User: A phenylalanine on a helix, with a strand and a polar loop beside it, is the most distinctive feature of this site. The target is a sulfurtransferase from Fredinandcohnia sp. SECRCQ15, possibly one domain of it, and the binder is a nanobody. Residues are numbered straight along each chain.
Target sequence: MSNTVVLDIREYNIDVNHNESDLRIPFSYLKRFNQEIPNEKLHVIANDHLELNLGIRFLLSKGYHIASYQISNCPCRGKK
Starting nanobody: QVQLQESGGGLVQSGGSLRLSCAASRNILDFYLMGWYRQAPGNQRELVASIFDDGSIDYVDSVKGRFTISRDIAENTVYLQMNSLNPEDTAVYYCKGAIRRGPIYRNYWGKGTQVTVSS

Modelled complex:
Amino acid sequence: MSNTVVLDIREYNIDVNHNESDLRIPFSYLKRFNQEIPNEKLHVIANDHLELNLGIRFLLSKGYHIASYQISNCPCRGKK
Amino acid sequence: QVQLQESGGGLVQSGGSLRLSCAASRNILDFYLMGWYRQAPGNQRELVASIFDDGSIDYVDSVKGRFTISRDIAENTVYLQMNSLNPEDTAVYYCKGAIRRGPIYRNYWGKGTQVTVSS
């Protein structure tokens, strides 16, 4: 049974209890800290399509497997 | 390597009490945050209670006055005392620990323990 790691690359994130992801590495830190990412399938959370595309491009260049992704660009989206 | 192991779940009558334990494989003060979450069938996992490394505590409103989170640092264990249980508290309860390293943080989860409250 394969596991999927939820990786949050949002530069800004107000999830103070960190309950929406398994690992958070802000996009600007991906180059420096990608070694922290387990060798598992990834579900990527990003603020917008630009951040997502740049993040996915980088992660693929390092050999990670992207299983799925989502855009979540404002905690206030969940206000409804 | 981080391992979290829950225990203390079971079947209890409405109005009853249970105490959950979460044993950690490392010093619990290394976690920026530890907490309890629960998930009933068909629902999303929801926060129940959190305890931070400095000892500060948060509860979701639905459990305030009934549940108490605590820790025993010497035993590397976090507890959830659940009093005045009702059938709506029925769920799998998960222990969570979060570690922060600079700008990044990582969550670890236990496998869960079932709590069933009969009417």
């Amino acid at each position: 049974m394969s596991n999927t790691v939820v990786l949050d690359i949002r530069e800004y994130n107000i999830d103070v209890n960190h309950n929406e992801s398994d690992l958070r590495i802000p996009f600007s830190y991906l180059k420096r800290f990608n070694q922290e990412i387990p060798n598992e399938k990834l579900h990527v959370i990003a603020n917008d399509h630009l951040e997502l595309n740049l993040g996915i491009r980088f992660l693929l260049s390092k050999g990670y497997h992207i299983a799925s992704y989502q855009i979540s660009n404002c905690p206030c989206r969940g206000k409804k | 390597q981080v391992q979290l192991q829950e225990s203390g779940g079971g079947l209890v009558q409405s109005g009853g009490s249970l105490r959950l334990s979460c044993a950690a494989s490392r010093n619990i003060l290394d976690f920026y945050l530890m907490g309890w979450y629960r998930q009933a069938p068909g629902n999303q996992r929801e926060l129940v209670a959190s305890i931070f490394d400095d000892g500060s505590i948060d509860y979701v409103d639905s459990v305030k006055g009934r549940f108490t989170i605590s820790r025993d640092i010497a035993e590397n264990t976090v507890y959830l005392q659940m009093n005045s249980l009702n059938p709506e508290d029925t769920a799998v309860y998960y222990c969570k620990g979060a570690i922060r390293r600079g700008p990044i943080y990582r969550n670890y989860w236990g496998k869960g323990t079932q709590v069933t409250v009969s009417s």
How does the starting design meet the target?

Reply: Mostly through CDR3, the third binding loop. The phenylalanine is the target's Phe33, and the binder's Ile104 and Pro103 rest against it. The binder's Arg101 forms a salt bridge with the target's Glu36, while its Tyr105 pairs backbone to backbone with the target's Arg24. Around the target's polar loop, Val16 to Asp22, sit the binder's Lys96 and Asn107, plus Tyr32 and Leu33 from CDR1. All of this, outcomes included, is a structure model's opinion of the interface; none of it is a laboratory measurement.

User: Take isoleucine 104 to valine, in CDR3 against the target's Phe33. How would you label this variant for binding: gain, loss or neutral?

Reply: Gain, and a large one, by prediction. Val104 becomes part of the incumbent. It keeps the old side chain's contacts with the target's Ile25 and Phe33 but gives up Glu36. Elsewhere, the binder's Tyr32 now packs against the target's Val16, and Asp58 hydrogen-bonds to Asn17. Perhaps the smaller side chain fits this greasy patch more easily, though the contacts alone don't explain so large a gain.

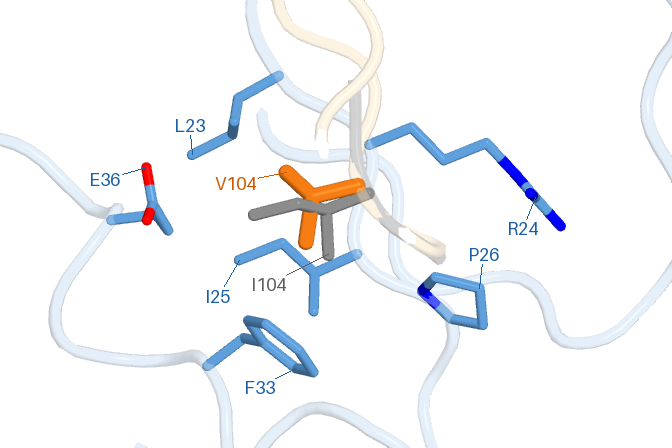
Isoleucine 104 to valine, with the old side chain in gray, the new one in orange and target residues, including Ile25, Phe33 and Glu36, in blue. In every panel, a dashed line is a polar contact in that particular model; only those that persist from model to model count as bonds in the text.

User: Now three mutations to the incumbent: leucine 33 to arginine in CDR1, and phenylalanine 52 to leucine and tyrosine 59 to asparagine in CDR2. In what direction, if any, would they move binding?

Reply: Downward, the model predicts, so the incumbent stands. Arg33 still packs on the target's Asn17 and adds a hydrogen bond to it. Phe52 had been resting on the target's Val16 and Lys80, whereas Leu52 holds nothing steadily. Position 59 has no steady contact either way. Losing the aromatic surface at 52 may matter, but the three mutations aren't separated.

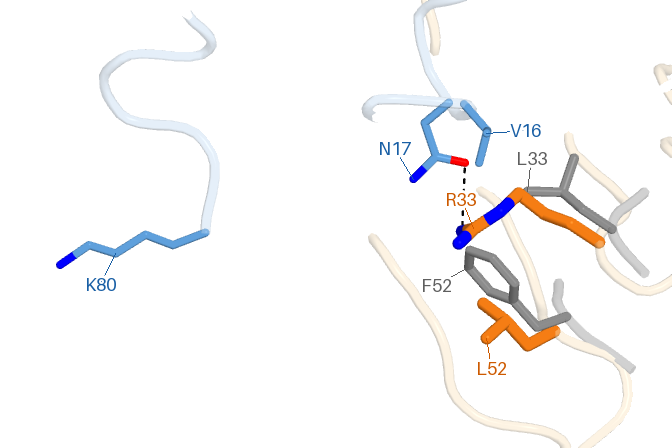
Leucine 33 to arginine and phenylalanine 52 to leucine, near the target's Val16, Asn17 and Lys80.

User: Could phenylalanine 52 to tyrosine and isoleucine 57 to threonine, both in CDR2, together with tyrosine 105 to valine in CDR3, give a tighter hold?

Reply: No, the predicted hold stays similar, and the incumbent is unchanged. Tyr52 trades the target's Val16 and Lys80 for a hydrogen bond to Asn17. Val105 loses the tyrosine's packing on Val16 but keeps the backbone pairing with the target's Arg24. Residue 57 touches nothing steadily before or after. The binder's Arg101 also loses its salt bridge with Glu36, while Asn107 gains a hydrogen bond to Asn19. These gains and losses may roughly cancel.

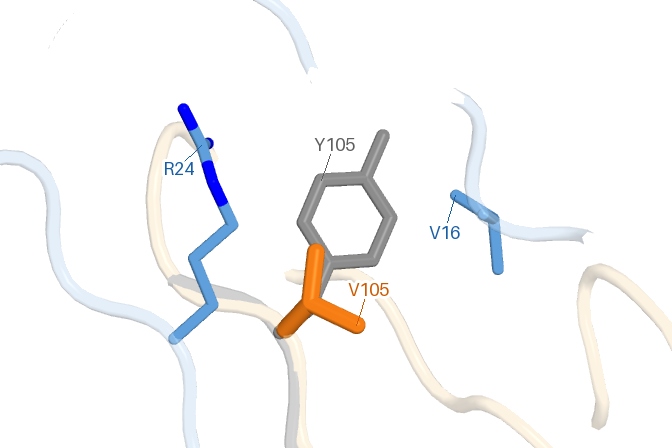
Tyrosine 105 to valine, beside the target's Val16 and Arg24.

User: If serine 50 to threonine were made in the incumbent's CDR2, would you call the result a stronger or weaker binder?

Reply: Weaker, by prediction, so Ser50 stays. The serine hydrogen-bonds to the target's Asn17. Threonine keeps that bond and even packs on the same residue, so the listed contacts don't explain the loss. The extra methyl group might crowd a spot that suits serine, but that is only an inference.

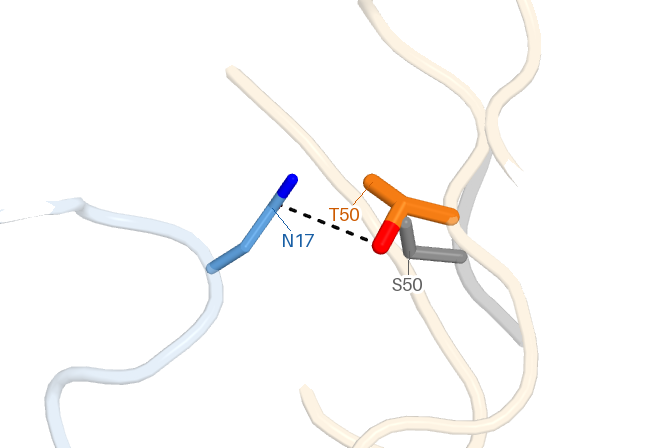
Serine 50 to threonine, facing the target's Asn17.

User: Next, aspartate 54 to serine and serine 56 to arginine in CDR2, with arginine 101 to proline in CDR3. Would binding suffer?

Reply: Yes, the model expects it to suffer badly, and the incumbent remains. Arg101 had a salt bridge with the target's Glu36; Pro101 only grazes Phe33. Residues 54 and 56 make no steady contact in either version. The whole binding pose moves, costing the binder's Tyr37 its contacts with Asn17 and Tyr32 its packing on Val16. Proline's rigidity could disturb the loop, though the three mutations came together.

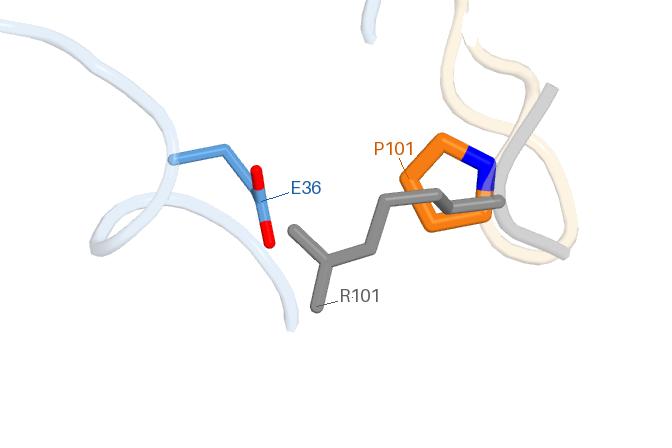
Arginine 101 to proline, near the target's Glu36.

User: What about tyrosine 105 to valine alone, in CDR3: is that variant a better binder than the incumbent?

Reply: No, they're predicted to be on par, so the tyrosine stays for now. Its ring packs on the target's Val16, and valine loses that contact. The backbone pairing between residue 105 and the target's Arg24 survives. A likely reading is that this pairing, which doesn't depend on the side chain, matters more here than the ring.

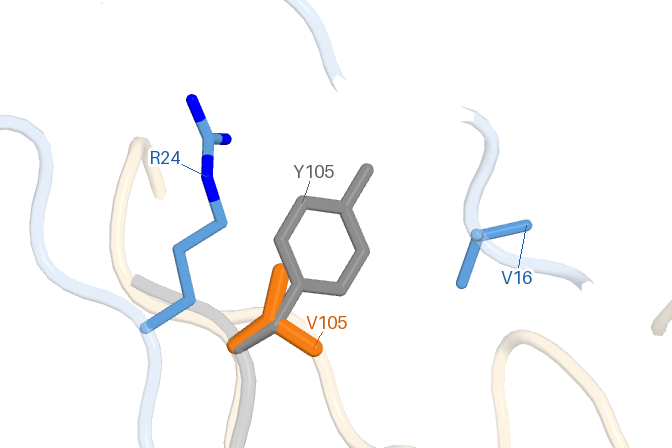
Tyrosine 105 to valine on its own, with the target's Val16 and Arg24.

User: Now combine that mutation with phenylalanine 52 to tyrosine in CDR2 and alanine 98 to glutamine in CDR3. Gain, loss or neutral?

Reply: Gain, a plain one by prediction, and all three mutations join the incumbent. Tyr52 leaves the target's Val16 and Lys80 to hydrogen-bond to and pack on Asn17. Ala98 merely grazed Val16, while the side chain of Gln98 hydrogen-bonds to that residue's backbone. Val105 keeps both the packing on Val16 and the pairing with Arg24. The binder's Arg100 also gains a hydrogen bond to Asn17. Since Tyr105 to valine alone was neutral, and so was a set pairing it with Tyr52, Gln98 is a plausible contributor, but no variant isolates it.

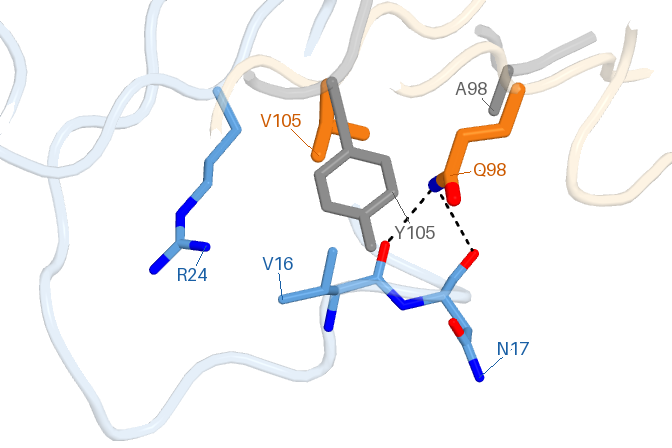
Tyrosine 105 to valine and alanine 98 to glutamine, near the target's Val16, Asn17 and Arg24.

User: In this new incumbent, asparagine 107 sits at the end of CDR3 by the polar loop. In what direction would asparagine 107 to glutamine move binding?

Reply: Downward, according to the prediction, so asparagine is retained. Glutamine keeps the side-chain hydrogen bonds to the backbone of the target's Asn19 and Ser21, keeps the backbone pairing with Asp22, and adds packing on Asn19. But the binder's Lys96 loses its bond to Asn19's backbone, and Pro103 loses Pro26. The longer side chain may be pushing its neighbors out of place.

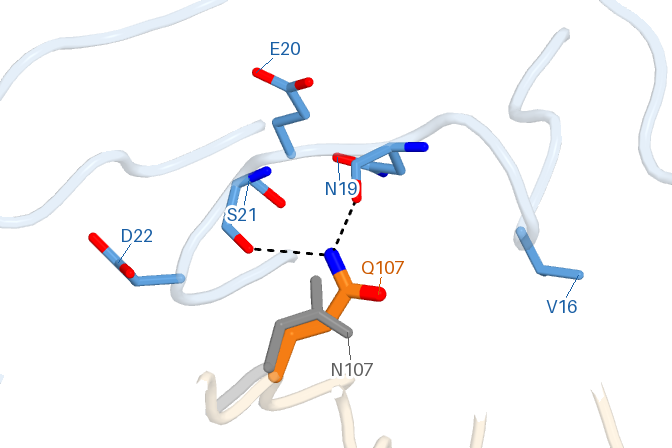
Asparagine 107 to glutamine, among the target's Asn19, Ser21 and Asp22.

User: And asparagine 107 to serine, a shorter side chain at the same spot? Could it tighten the hold?

Reply: No, the hold is predicted to stay about the same, and the incumbent keeps asparagine. Serine gives up the side-chain hydrogen bonds to the backbone of the target's Asn19 and Ser21, yet the backbone pairing with Asp22 remains. The binder's Trp109 also loses its packing on Glu20. The side-chain bonds at 107 therefore seem to add little in the model.

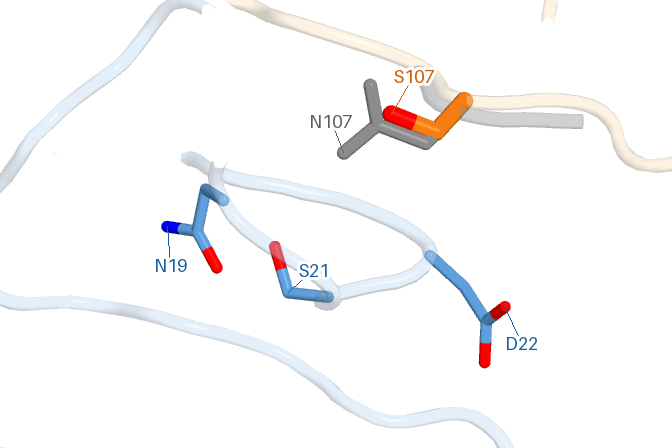
Asparagine 107 to serine, with the target's Asn19, Ser21 and Asp22.

User: If asparagine 107 to lysine were made instead, would the binder be stronger or weaker?

Reply: Much weaker, by prediction; asparagine stays. Lys107 hydrogen-bonds to the target's Asn19 and to the backbone of Val16, packs on Asp22 and keeps the backbone pairing there. Those additions come with losses: the binder's Gln98 no longer bonds to Val16's backbone, nor Arg100 to Asn17. As with glutamine, the likely problem is a side chain too long for this spot.

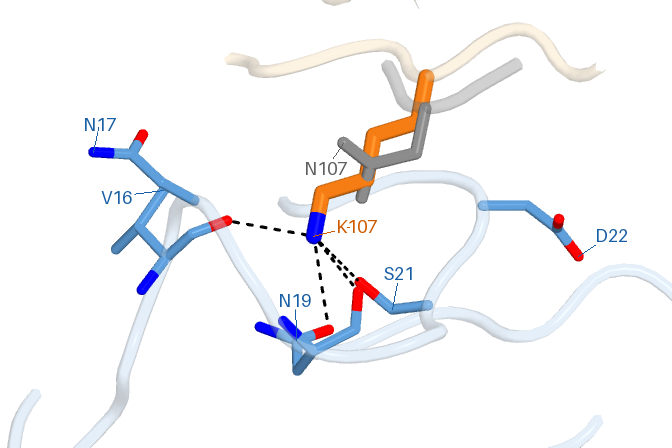
Asparagine 107 to lysine, near the target's Val16, Asn17, Asn19, Ser21 and Asp22.

User: Three mutations in the incumbent's CDR3 next: proline 103 to leucine, valine 104 to arginine and arginine 106 to tyrosine. Would binding suffer?

Reply: Yes, heavily, the model predicts, and the incumbent is untouched. Leu103 loses the target's Pro26 and Phe33, keeping Tyr29 and reaching Tyr12. Arg104 still packs on Ile25 and Phe33 and adds a salt bridge with Glu36, but Arg106's own salt bridge with Glu36 goes; Tyr106 offers a hydrogen bond instead. The pose shifts, and the binder's Tyr52 loses its bond to Asn17. A bulky charged group may suit the greasy patch poorly, though no single mutation can be blamed here.

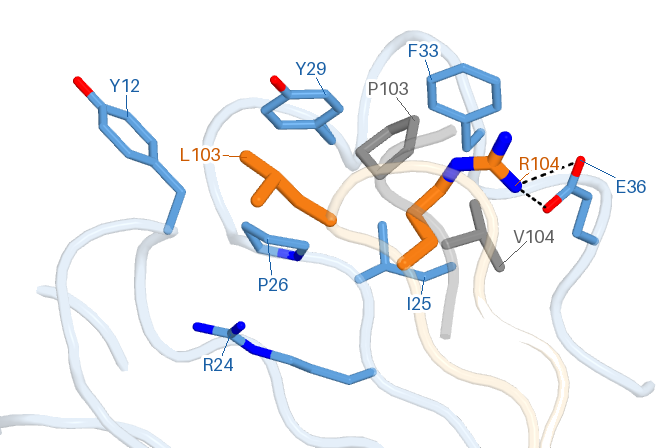
Valine 104 to arginine and proline 103 to leucine, around the target's Tyr12, Ile25, Tyr29, Phe33 and Glu36.

User: How about leucine 33 to isoleucine in CDR1, serine 56 to asparagine in CDR2 and proline 103 to valine in CDR3? Is this variant better than the incumbent?

Reply: No, the two are predicted to be on par, so nothing is carried forward. Ile33 still packs on the target's Asn17, and Val103 still covers Pro26, Tyr29 and Phe33. Residue 56 has no steady contact either way. The swaps preserve compact, nonpolar surfaces, which probably explains the flat result.

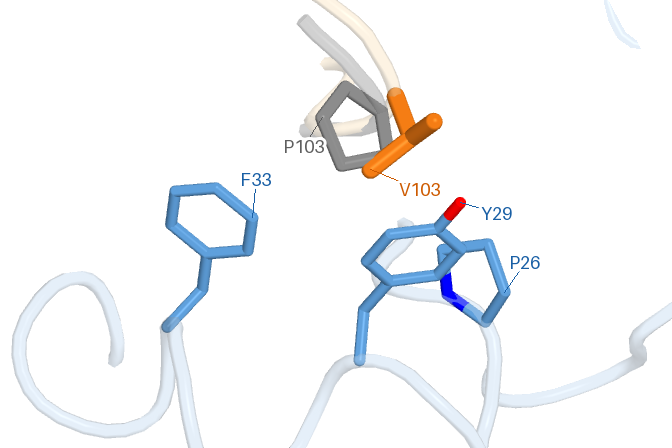
Proline 103 to valine, against the target's Pro26, Tyr29 and Phe33.

User: Now aspartate 58 to glutamate, at the edge of CDR2. Gain, loss or neutral?

Reply: Gain, again a plain one by prediction, and Glu58 enters the incumbent. Asp58 has no steady contact there, whereas Glu58 hydrogen-bonds to and packs on the target's His18. In the framework, the binder's Arg45 gains a salt bridge with Glu20, and Tyr37 packs on the same residue. The acid group is unchanged, so the extra reach is the likely reason.

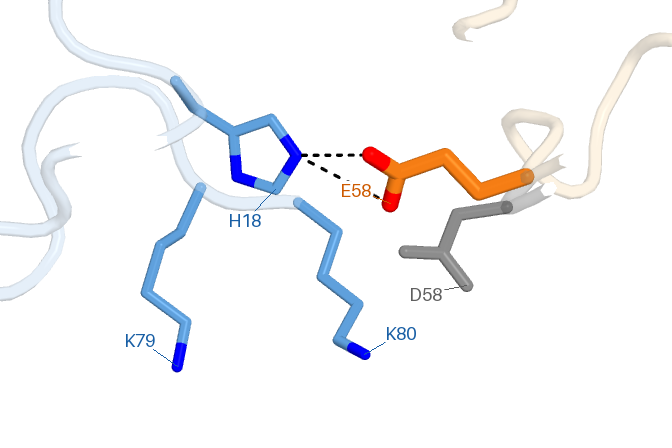
Aspartate 58 to glutamate, near the target's His18, Lys79 and Lys80.

User: Against that incumbent, try leucine 33 to lysine in CDR1, tyrosine 52 to threonine in CDR2 and arginine 106 to proline in CDR3. Which way does binding move?

Reply: Sharply downward, by prediction, so the incumbent holds. Lys33 only skims the target's Asn17, and Thr52 loses it altogether. Pro106 keeps packing on Leu23 but cannot replace arginine's side-chain hydrogen bond to Glu36's backbone. The binder's Arg101 does regain a salt bridge with Glu36, which evidently doesn't compensate. Losing polar and aromatic contacts together may explain the drop, without showing which loss matters most.

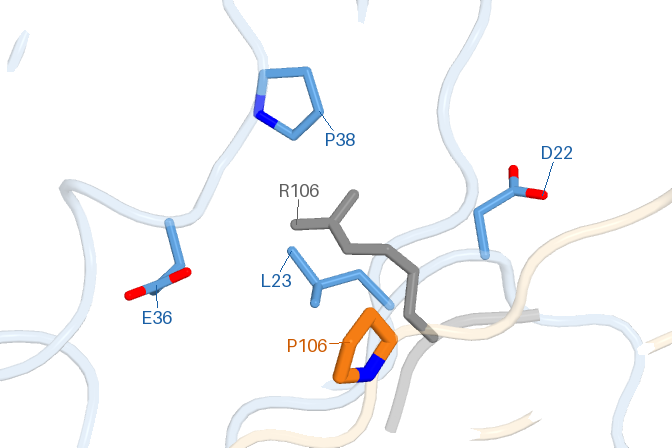
Arginine 106 to proline, near the target's Leu23 and Glu36.

User: Could tyrosine 52 to methionine in CDR2, with arginine 100 to leucine and arginine 101 to leucine in CDR3, give a tighter hold?

Reply: No, a much looser one is predicted, and the incumbent stays. Tyr52 and Arg100 both hydrogen-bond to the target's Asn17; Met52 and Leu100 make no steady contact. Leu101 just brushes Phe33 and Glu36, where Arg101 had no steady partner. The pose shifts, and Glu58 loses its bond to His18. Nonpolar side chains can't replace the lost side-chain hydrogen bonds, a likely but shared cause.

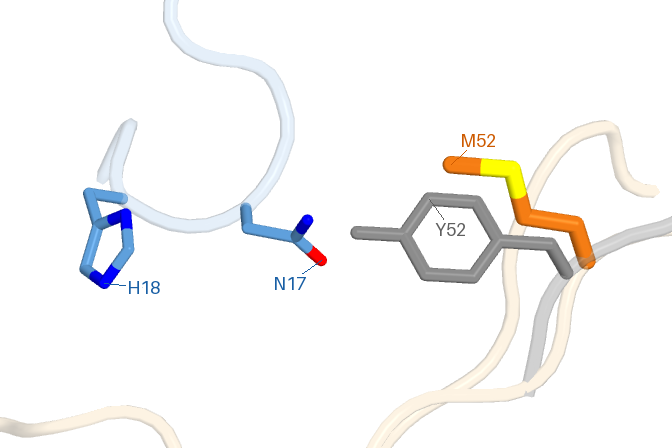
Tyrosine 52 to methionine, near the target's Asn17 and His18.

User: With leucine 33 to tyrosine in CDR1, and tyrosine 52 to isoleucine and glutamate 58 to arginine in CDR2, would the binder be stronger or weaker?

Reply: Weaker, the model predicts, so the incumbent is kept. Tyr33 packs on the target's Asn17 and His18 and hydrogen-bonds to His18. Ile52, however, barely meets Asn17, and Arg58 keeps the bond to His18 without the packing. The binder's Arg45 also loses its salt bridge with Glu20. The new contacts at 33 apparently don't repay the losses, though the mutations aren't separated.

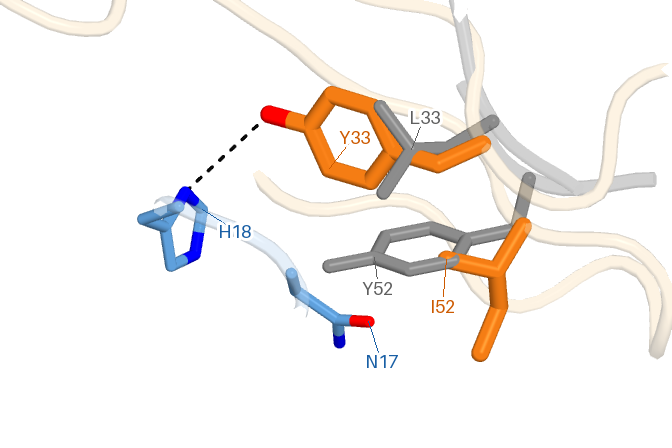
Leucine 33 to tyrosine and tyrosine 52 to isoleucine, beside the target's Asn17 and His18.

User: Consider proline 103 to leucine alone, in CDR3. Would binding suffer?

Reply: Yes, severely, by prediction, and proline remains. Leu103 still packs on the target's Pro26 and Tyr29 but loses Phe33. The binder's Arg101 gains a salt bridge with Glu36 while Arg45 loses its own with Glu20. Valine kept the Phe33 contact in the earlier neutral set, so leucine's size or shape, rather than its greasiness, is the likelier problem.

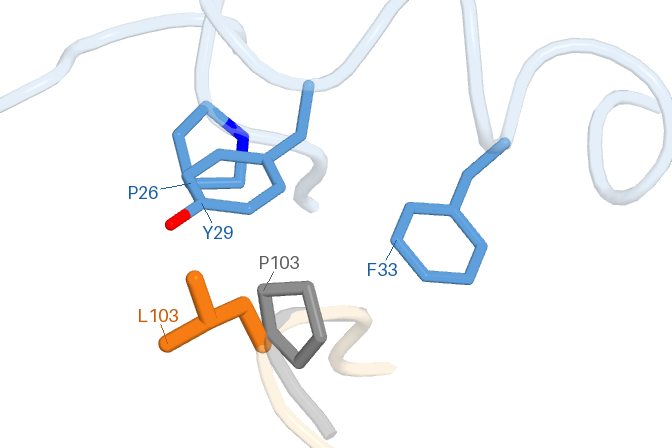
Proline 103 to leucine, with the target's Pro26, Tyr29 and Phe33.

User: And glutamine 98 to alanine, arginine 100 to glutamine and valine 105 to phenylalanine, all in CDR3: is that variant better than the incumbent?

Reply: No, it's predicted to be a far poorer binder, so the incumbent stands. Ala98 loses the hydrogen bond to the backbone of the target's Val16, and Gln100 loses both Val16 and Asn17. Phe105 packs on Val16, Asn19 and Arg24 and keeps the backbone pairing, so it gains surface. The lost polar contacts may outweigh that, but the mutations came as a set.

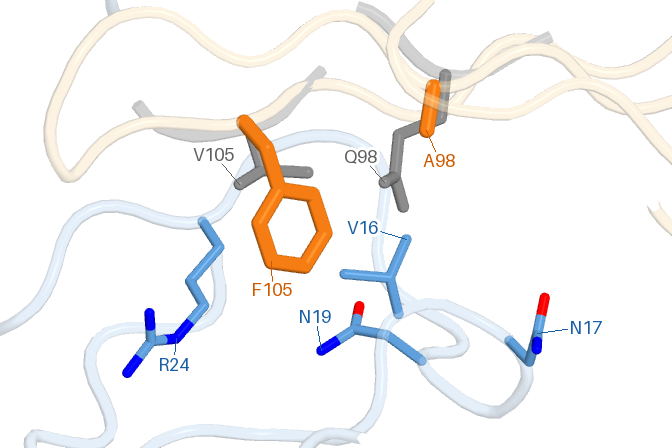
Valine 105 to phenylalanine and glutamine 98 to alanine, near the target's Val16, Asn17, Asn19 and Arg24.

User: Which design is the overall best, then?

Reply: The incumbent carrying Tyr52, Glu58, Gln98, Val104 and Val105, predicted to be far better than the start.
Final nanobody: QVQLQESGGGLVQSGGSLRLSCAASRNILDFYLMGWYRQAPGNQRELVASIYDDGSIEYVDSVKGRFTISRDIAENTVYLQMNSLNPEDTAVYYCKGQIRRGPVVRNYWGKGTQVTVSS

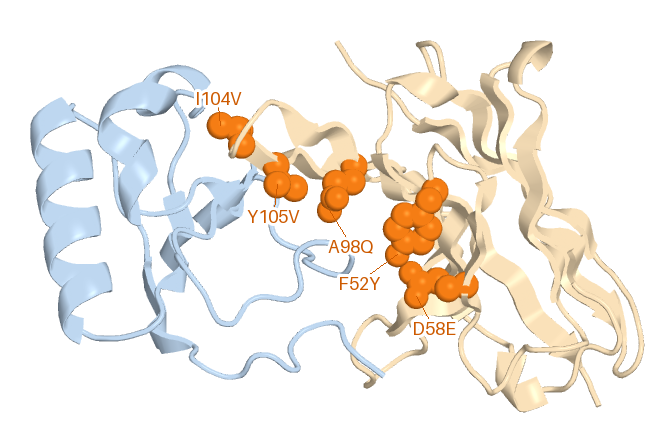
The whole final complex, with the target in pale blue, the binder in pale orange and the side chains that differ from the start as orange spheres.

User: What does this target want from a binder?

Reply: The predictions favor a compact, nonpolar CDR3 tip against the target's Phe33: valine at 104, and proline at 103, where valine looks tolerable but leucine should be avoided. Beside it, Arg106 reaches Glu36's backbone; both variants replacing it did far worse, though always with other changes.

Around the target's polar loop, they favor side chains that can hydrogen-bond. Glu58 for His18 is the clearest case, since it was tested alone. Tyr52 and Arg100 for Asn17, and Gln98 for Val16's backbone, look useful, but their evidence comes from combinations. Position 107 wants a short side chain, asparagine or serine, not glutamine or lysine. Serine is preferred to threonine at 50, and a modest nonpolar residue, leucine or isoleucine, suits 33.

At 105, valine is enough while the backbone pairing with Arg24 persists. Above all, a new contact isn't proof of a better binder: several variants gained hydrogen bonds or salt bridges and were still predicted to be worse.